# Mutating a minibinder against FhaB

The target, FHA domain-containing protein FhaB: MDTSRGQIIVQLQGATVQTVDLTADSLTIGRVPDNGLVLPIPPVSRHHAELRLTAQGPVITDLGSTNGTYVGGVRLVAHQEFPLIPGIPVQIGPFVLTYSPT

The starting binder, a 68-residue helical minibinder: QSKKKLKKRIEKILDKIAKRIKEKGSKKTAKIFPEGIDEYKTEIKEEKDEKALRKIYRFLLRVFKVLQ

Folding the sequences together gives this model.
Amino acid sequence: MDTSRGQIIVQLQGATVQTVDLTADSLTIGRVPDNGLVLPIPPVSRHHAELRLTAQGPVITDLGSTNGTYVGGVRLVAHQEFPLIPGIPVQIGPFVLTYSPT
Amino acid sequence: QSKKKLKKRIEKILDKIAKRIKEKGSKKTAKIFPEGIDEYKTEIKEEKDEKALRKIYRFLLRVFKVLQ
């Protein structure tokens, strides 16, 4: 049985442009198509960030991106896992990503 | 041939998005979006997977629509 552990809702200027179900233990995020969540615009790095579902909840890691990954307006330290709290916005390029658990 | 036509459509919509972001996007996005657009167009030209190109184009259409 496929067990969804929530969704990532991707918004641009307040409008939803994509929704992704979290069914795997990890989801890579980046500009190129080999990512699990593809954000295909120049401000997003090829392999920008990774979302991992842990026993303590989801964490996000910036993978050394050029323009950074921001949580609640604060730029993440590259390669350091940061916990996601439902409703706290993550910014990658012009996109706002929100975790919605089920 | 359909891939070639699709790649051209993607490059066109990227140019339209860049223009729209310069007019209506945040100052941060307007500053960073033009950086790397040529490199990204090269990545699009080299992409071999037509399904990936179609998904990219559909996503970019949604982006452009939101920016109106």

The binder's second helix lies along the target's proline-rich Pro40–Pro43 loop and reaches target Arg31 and Arg46. Its third helix covers a largely nonpolar patch around target Leu12, Val17 and Phe95.

All structures and effects here come from comparing computer predictions, not from measurements. Each trial mutates the parent, the best design so far, which is initially the starting binder. Residues belong to the binder unless labelled as the target's.

## Trial 1: threonine in place of Ser26, histidine in place of Tyr40, aspartate in place of Glu43

Q: If you tried these mutations, what would you anticipate for binding?

A: A large predicted decline. His40 keeps tyrosine's hydrogen bond to the target Pro40 backbone, and Asp43 keeps the salt bridges to target Arg31 and Arg46. Thr29 leaves target Pro94, while position 26 stays uninvolved. These modest changes do not explain the drop.

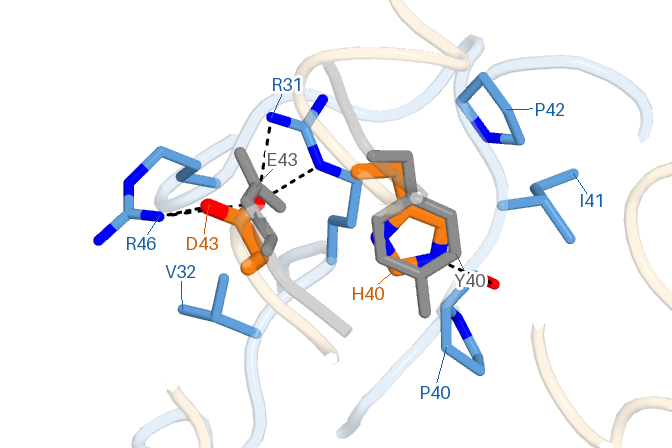
Histidine at 40 and aspartate at 43 near target Arg31, Pro40 and Arg46, with old side chains gray, new ones orange and target residues blue. Throughout, dashed lines are the polar contacts of just the one model drawn; the text goes by what most predictions agree on, which may be fewer bonds.

## Trial 2: asparagine in place of Leu14, glutamine in place of Glu39, valine in place of Phe59

Q: Is this set affinity-enhancing, affinity-reducing or affinity-neutral?

A: Strongly affinity-reducing, by prediction. Phe59, on the third helix, rests against target Val17, Gln18, Leu39, Pro40 and Phe95. Valine reaches only target Gln18 and Pro40, probably leaving the patch underfilled. Positions 14 and 39 merely graze the target.

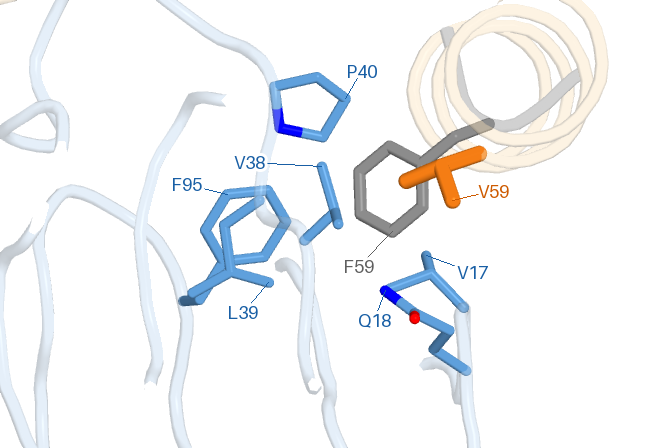
Valine at 59 with target Val17, Gln18, Pro40 and Phe95.

## Trial 3: histidine in place of Gly36, phenylalanine in place of Tyr40, asparagine in place of Glu43

Q: Is this variant predicted to strengthen or weaken binding?

A: Predicted to weaken it greatly, with no reliable placement on the target. Asparagine lacks the charge that pairs with the target's arginines, and histidine adds bulk near target Pro42. Phenylalanine keeps a ring but loses the hydroxyl.

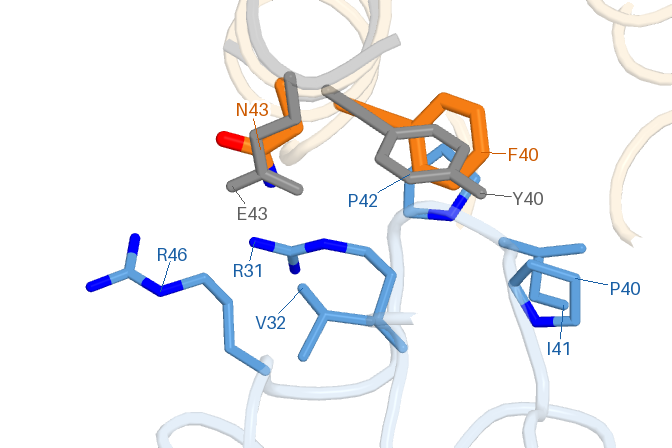
Phenylalanine at 40 and asparagine at 43 with target Arg31, Pro42 and Arg46.

## Trial 4: tyrosine in place of Thr29, Arg62 and Leu67

Q: What would you expect these tyrosines to do to binding?

A: A steep predicted decline, leaving no trustworthy complex. In the parent, Thr29 meets target Pro94, Arg62 hydrogen-bonds to the target Val17 backbone, and Leu67 touches target Leu12. Bulky rings may not fit all these places.

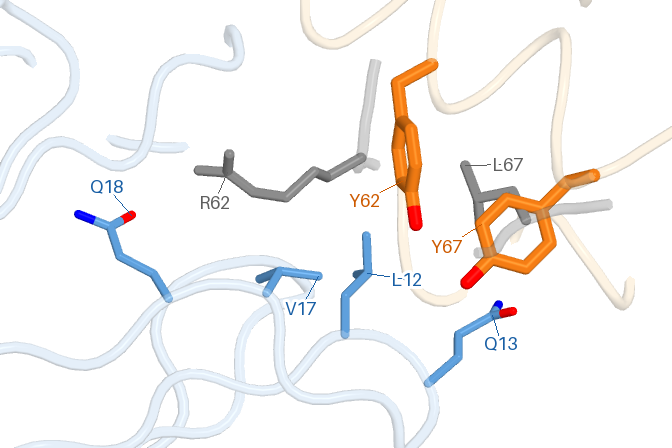
Tyrosines at 62 and 67 with target Leu12 and Val17.

## Trial 5: threonine in place of Lys24, glutamine in place of Glu43, leucine in place of Ile56

Q: How would you categorise the effect on affinity?

A: Predicted to be strongly affinity-reducing, with the binder's position uncertain. Glutamine has glutamate's length but cannot form salt bridges, making lost charge a suspect. Ile56's fit against target Pro40 could also matter, whereas Lys24 only brushes target Gln13.

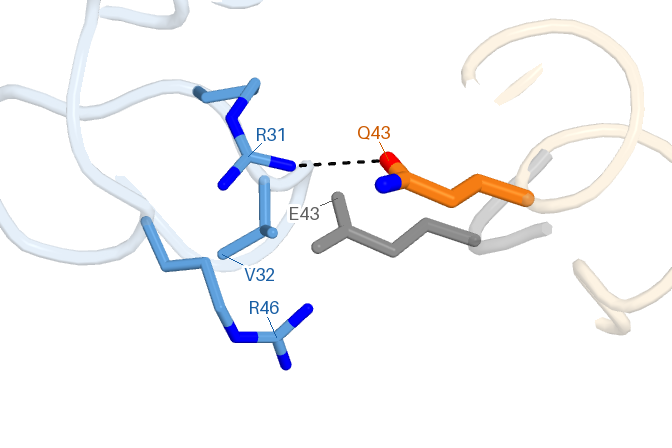
Glutamine at 43 with target Arg31, Val32 and Arg46.

## Trial 6: arginine in place of Glu35, isoleucine in place of Ala52 and Phe59

Q: Does predicted binding strengthen or weaken?

A: It is predicted to weaken sharply, and no convincing complex forms. Isoleucine lacks Phe59's broad ring, and at 52 it may crowd target Pro33, which alanine already touches. Glu35 has no lasting contact to lose.

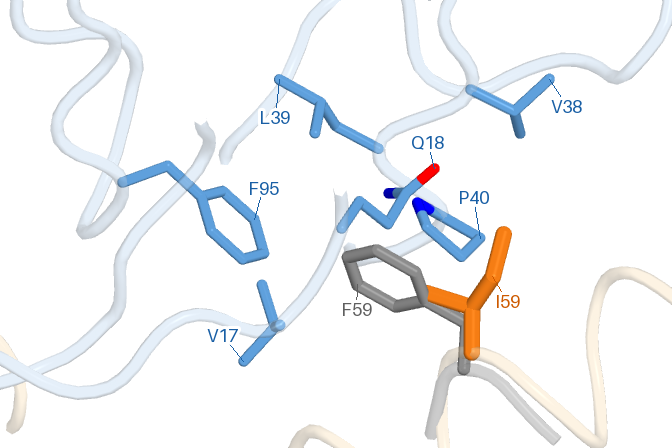
Isoleucine at 59 with target Val17, Leu39 and Phe95.

## Trial 7: tyrosine in place of Phe59, aspartate in place of Leu60, serine in place of Arg62

Q: What outcome for binding would you anticipate here?

A: A large predicted decline, without dependable docking. A hydroxyl and a charge arrive beside target Leu39, Pro40 and Ile41, where burying polar groups is probably costly. Serine is also much shorter than the arginine that reaches target Val17.

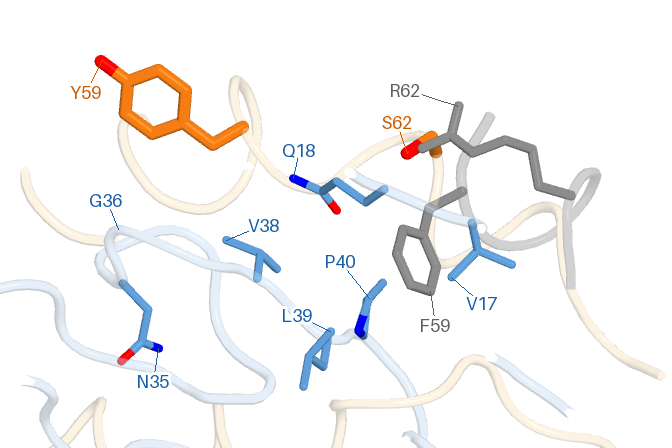
Tyrosine at 59 and serine at 62, overlaid on the parent's pose, with target Val17, Gln18 and Pro40.

## Trial 8: tyrosine in place of Phe33, isoleucine in place of Glu35, leucine in place of Phe59

Q: Do these mutations enhance affinity, reduce it or leave it alone?

A: They are predicted to be about neutral, so the parent stays. Tyr33 preserves the ring's contacts with target Ile41, Pro42 and Pro43, and Ile35 stays uninvolved. Leu59 covers less, touching target Gln18, Val38 and Pro40. New contacts from Ile56, Leu60 and Arg62 might compensate, though they also appear in trial 2.

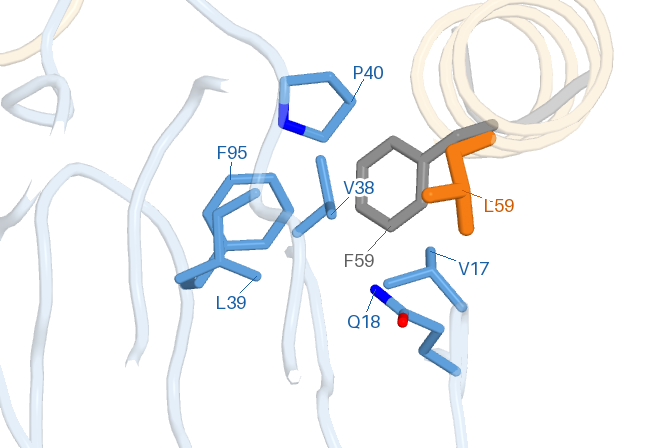
Leucine at 59 with target Gln18, Val38 and Pro40.

## Trial 9: serine in place of Lys28, arginine in place of Tyr40, alanine in place of Leu67

Q: Is stronger or weaker binding predicted?

A: Much weaker predicted binding, with no settled arrangement. Arginine brings positive charge beside target Arg31, which may repel it. The smaller residues probably forfeit Lys28's hydrogen bond to target Tyr70 and Leu67's contact with target Leu12.

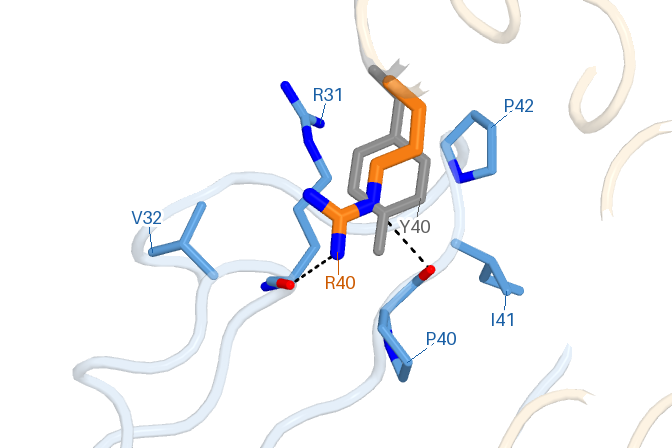
Arginine at 40 with target Arg31, Pro40 and Pro42.

## Trial 10: leucine in place of Ile32, glycine in place of Glu39, aspartate in place of Glu43

Q: If you made these changes, how would binding fare?

A: A large decline is predicted. Position 32 moves from target Pro43 and Asn67 to target Leu12, Ile41 and Pro94, while Asp43 loses both salt bridges. The second helix appears to shift, perhaps helped by glycine, which destabilises helices.

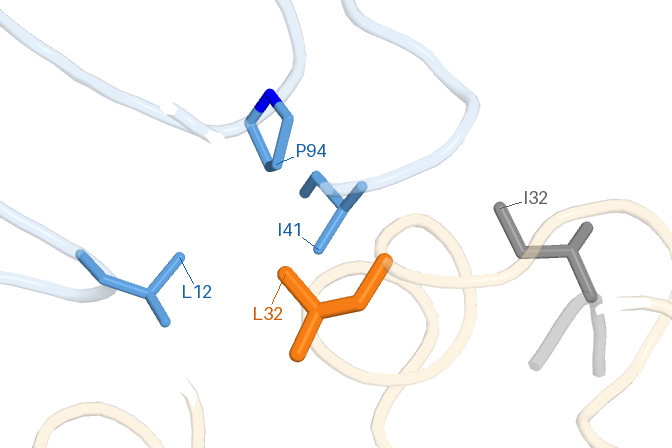
Leucine at 32 with target Leu12, Ile41 and Pro94, the parent overlaid on the new pose.

## Trial 11: arginine in place of Glu35, valine in place of Ile37, glutamine in place of Glu47

Q: Which affinity category fits this set?

A: Affinity-reducing, by prediction. Valine, one carbon smaller, loses Ile37's contact with target Pro42, and Thr29 leaves target Pro94. Positions 35 and 47 contribute little contact before or after, so lost packing is a plausible cause.

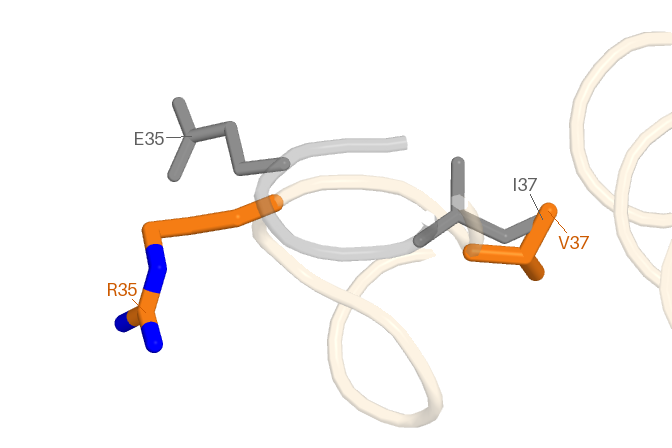
Valine at 37 and arginine at 35, the parent overlaid on the new pose, with no target residue near enough to draw.

## Trial 12: methionine in place of Thr29, phenylalanine in place of Tyr40, glutamate in place of Arg62

Q: Is this variant predicted to bind more strongly or more weakly?

A: Predicted to bind more strongly, so it becomes the parent with all three mutations. Met29 touches target Pro43 as well as Pro94. Phe40 loses its hydrogen bond but adds target Ile41, and Glu62 rests against target Val17 instead of hydrogen-bonding. Added nonpolar contact may outweigh the lost bonds, though no single mutation can be credited.

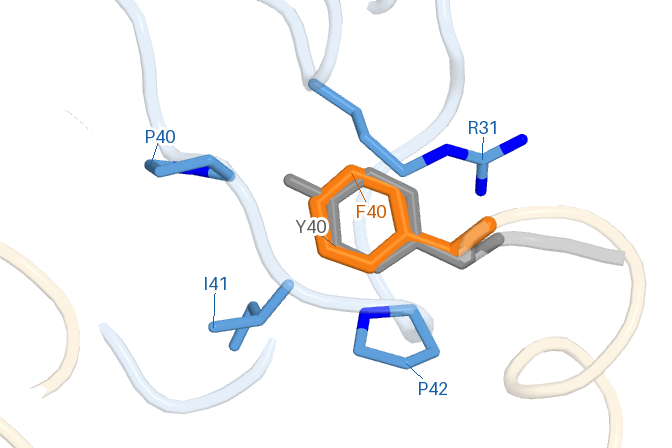
Phenylalanine at 40 with target Arg31, Pro40, Ile41 and Pro42.

## Trial 13: phenylalanine in place of Ile32, valine in place of Phe33, methionine in place of Val66

Q: What would you anticipate for binding?

A: A steep predicted decline, with no credible placement. Enlarging 32 while shrinking 33 reshapes the surface facing target Pro42 and Pro43. Methionine may also overfill Val66's place against target Leu12 and Ala15.

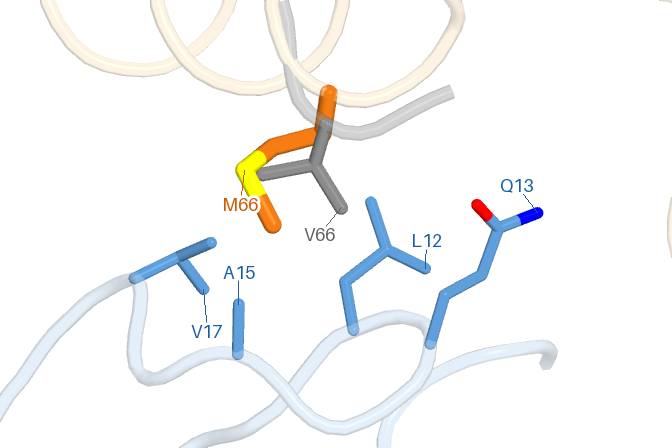
Methionine at 66 with target Leu12 and Ala15.

## Trial 14: alanine in place of Glu43, asparagine in place of Phe59, methionine in place of Leu60

Q: Would you class these as enhancing, reducing or neutral for affinity?

A: Strongly reducing, by prediction, with the complex unresolved. Alanine cannot pair with the target's arginines, and small, polar asparagine replaces the ring against target Phe95. Either could suffice, obscuring any effect of Met60 near target Pro40.

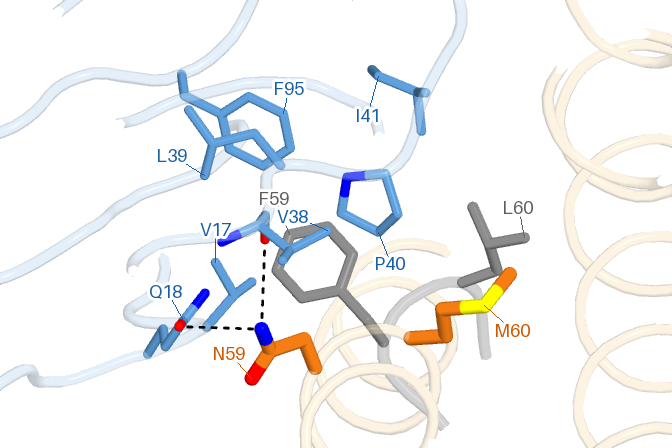
Asparagine at 59 and methionine at 60 with target Pro40, Ile41 and Phe95.

## Trial 15: phenylalanine in place of Ile32, histidine in place of Phe33, leucine in place of Phe59

Q: Do the predictions point to stronger or weaker binding?

A: Predicted binding is far weaker. Phe32 gains contacts, but His33 abandons target Pro42 and Pro43 for target Thr66 and Asn67. Leu59 makes the same contacts as in the neutral trial 8, which casts suspicion on positions 32 and 33.

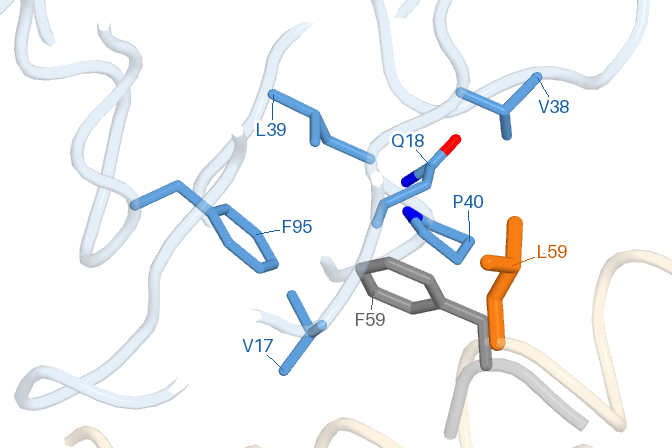
Leucine at 59 with target Gln18, Val38 and Pro40.

## Trial 16: histidine in place of Phe40, arginine in place of Glu62, isoleucine in place of Val66

Q: If you tried this combination, what binding outcome would you expect?

A: A predicted improvement, and all three mutations enter the new parent. His40 and Arg62 keep their predecessors' packing and restore hydrogen bonds to the backbone of target Pro40 and Val17, respectively. Ile66 still meets target Leu12 and Ala15, and Leu60 gains target Pro40. Combining packing with hydrogen bonds may explain the gain, although His40 also appears in trial 1's decline.

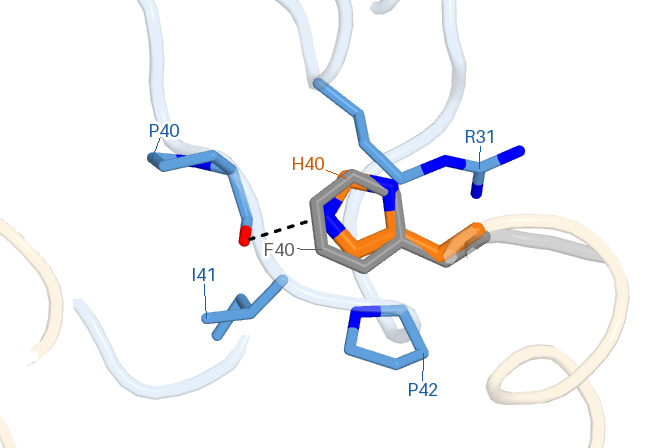
Histidine at 40 with target Arg31, Pro40, Ile41 and Pro42.

## Trial 17: glutamate in place of Lys8, leucine in place of Ile37, aspartate in place of Glu43

Q: How would you classify this variant's effect on affinity?

A: Predicted to be about neutral, so the parent stays. Leu37 still touches target Pro42, Asp43 retains both salt bridges, and position 8 remains off the interface. Aspartate can evidently serve here, so it need not be the culprit in trials 1 and 10.

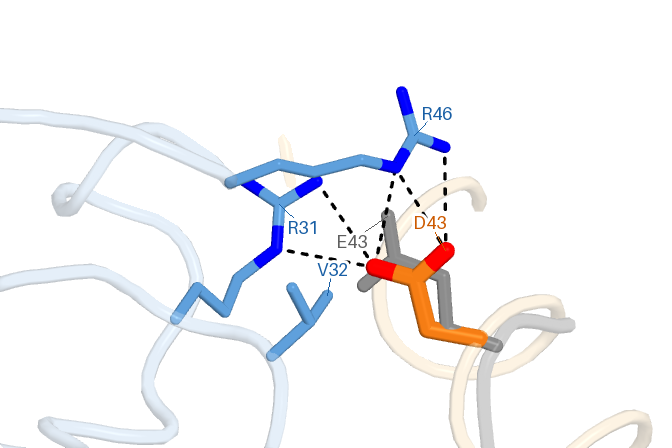
Aspartate at 43 with target Arg31, Val32 and Arg46.

## Trial 18: glutamate in place of Lys4 and Met29, threonine in place of Ile13

Q: Is binding predicted to strengthen or weaken?

A: Predicted to weaken greatly, with no reliable docking. Met29 lies against target Pro43, Gly93 and Pro94, which offer glutamate no countercharge. Positions 4 and 13 make no steady target contact, though they could affect the binder's fold.

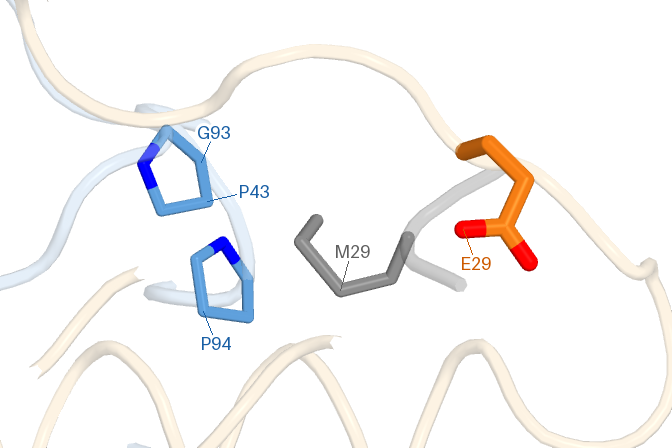
Glutamate at 29, overlaid on the parent's pose, with target Pro43, Gly93 and Pro94.

## Trial 19: glutamate in place of Met29, leucine in place of Ile37 and Phe64

Q: What would you expect for binding from this set?

A: A large predicted decline, again without a dependable complex. Leu37 is tolerated in trial 17, and Phe64 has no steady target contact. Glu29, shared with trial 18, is the likeliest cause, though it is never tested alone.

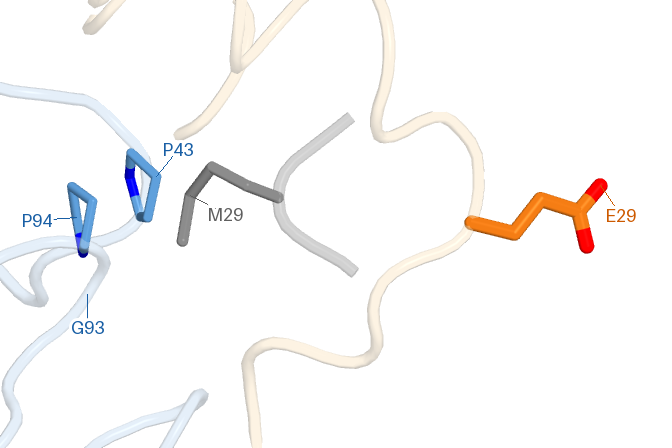
Glutamate at 29 with target Pro43, Gly93 and Pro94, the variant superposed on the parent's pose.

## The overall best design

The best sequence comes from trial 16: QSKKKLKKRIEKILDKIAKRIKEKGSKKMAKIFPEGIDEHKTEIKEEKDEKALRKIYRFLLRVFKILQ

Relative to the start, it has methionine in place of Thr29, histidine in place of Tyr40 and isoleucine in place of Val66. It is predicted to bind better, with a confidently modelled interface.

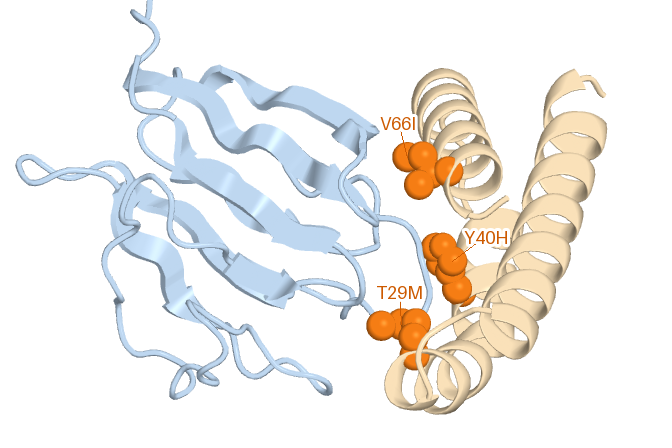
The final complex, with the target pale blue, the binder pale orange and side chains that differ from the start as orange spheres.

## What this target wants

Because mutations come in groups, these preferences are inferences. Along the target's prolines, the predictions favor nonpolar side chains: methionine at 29, isoleucine at 32, phenylalanine or tyrosine at 33, and isoleucine or leucine at 37. Position 40 suits a ring, with histidine offering both packing and a backbone hydrogen bond. Position 43 suits an acid, most dependably glutamate, facing target Arg31 and Arg46.

On the third helix, the predictions favor phenylalanine at 59, with leucine sometimes tolerated. Val63, Ile66 and Leu67 provide nonpolar cover for target Leu12, while Arg62 reaches the target Val17 backbone.

They argue against charge at 29, arginine at 40, neutral residues at 43, shrinking 33 or 37, and beta-branched or polar residues at 59.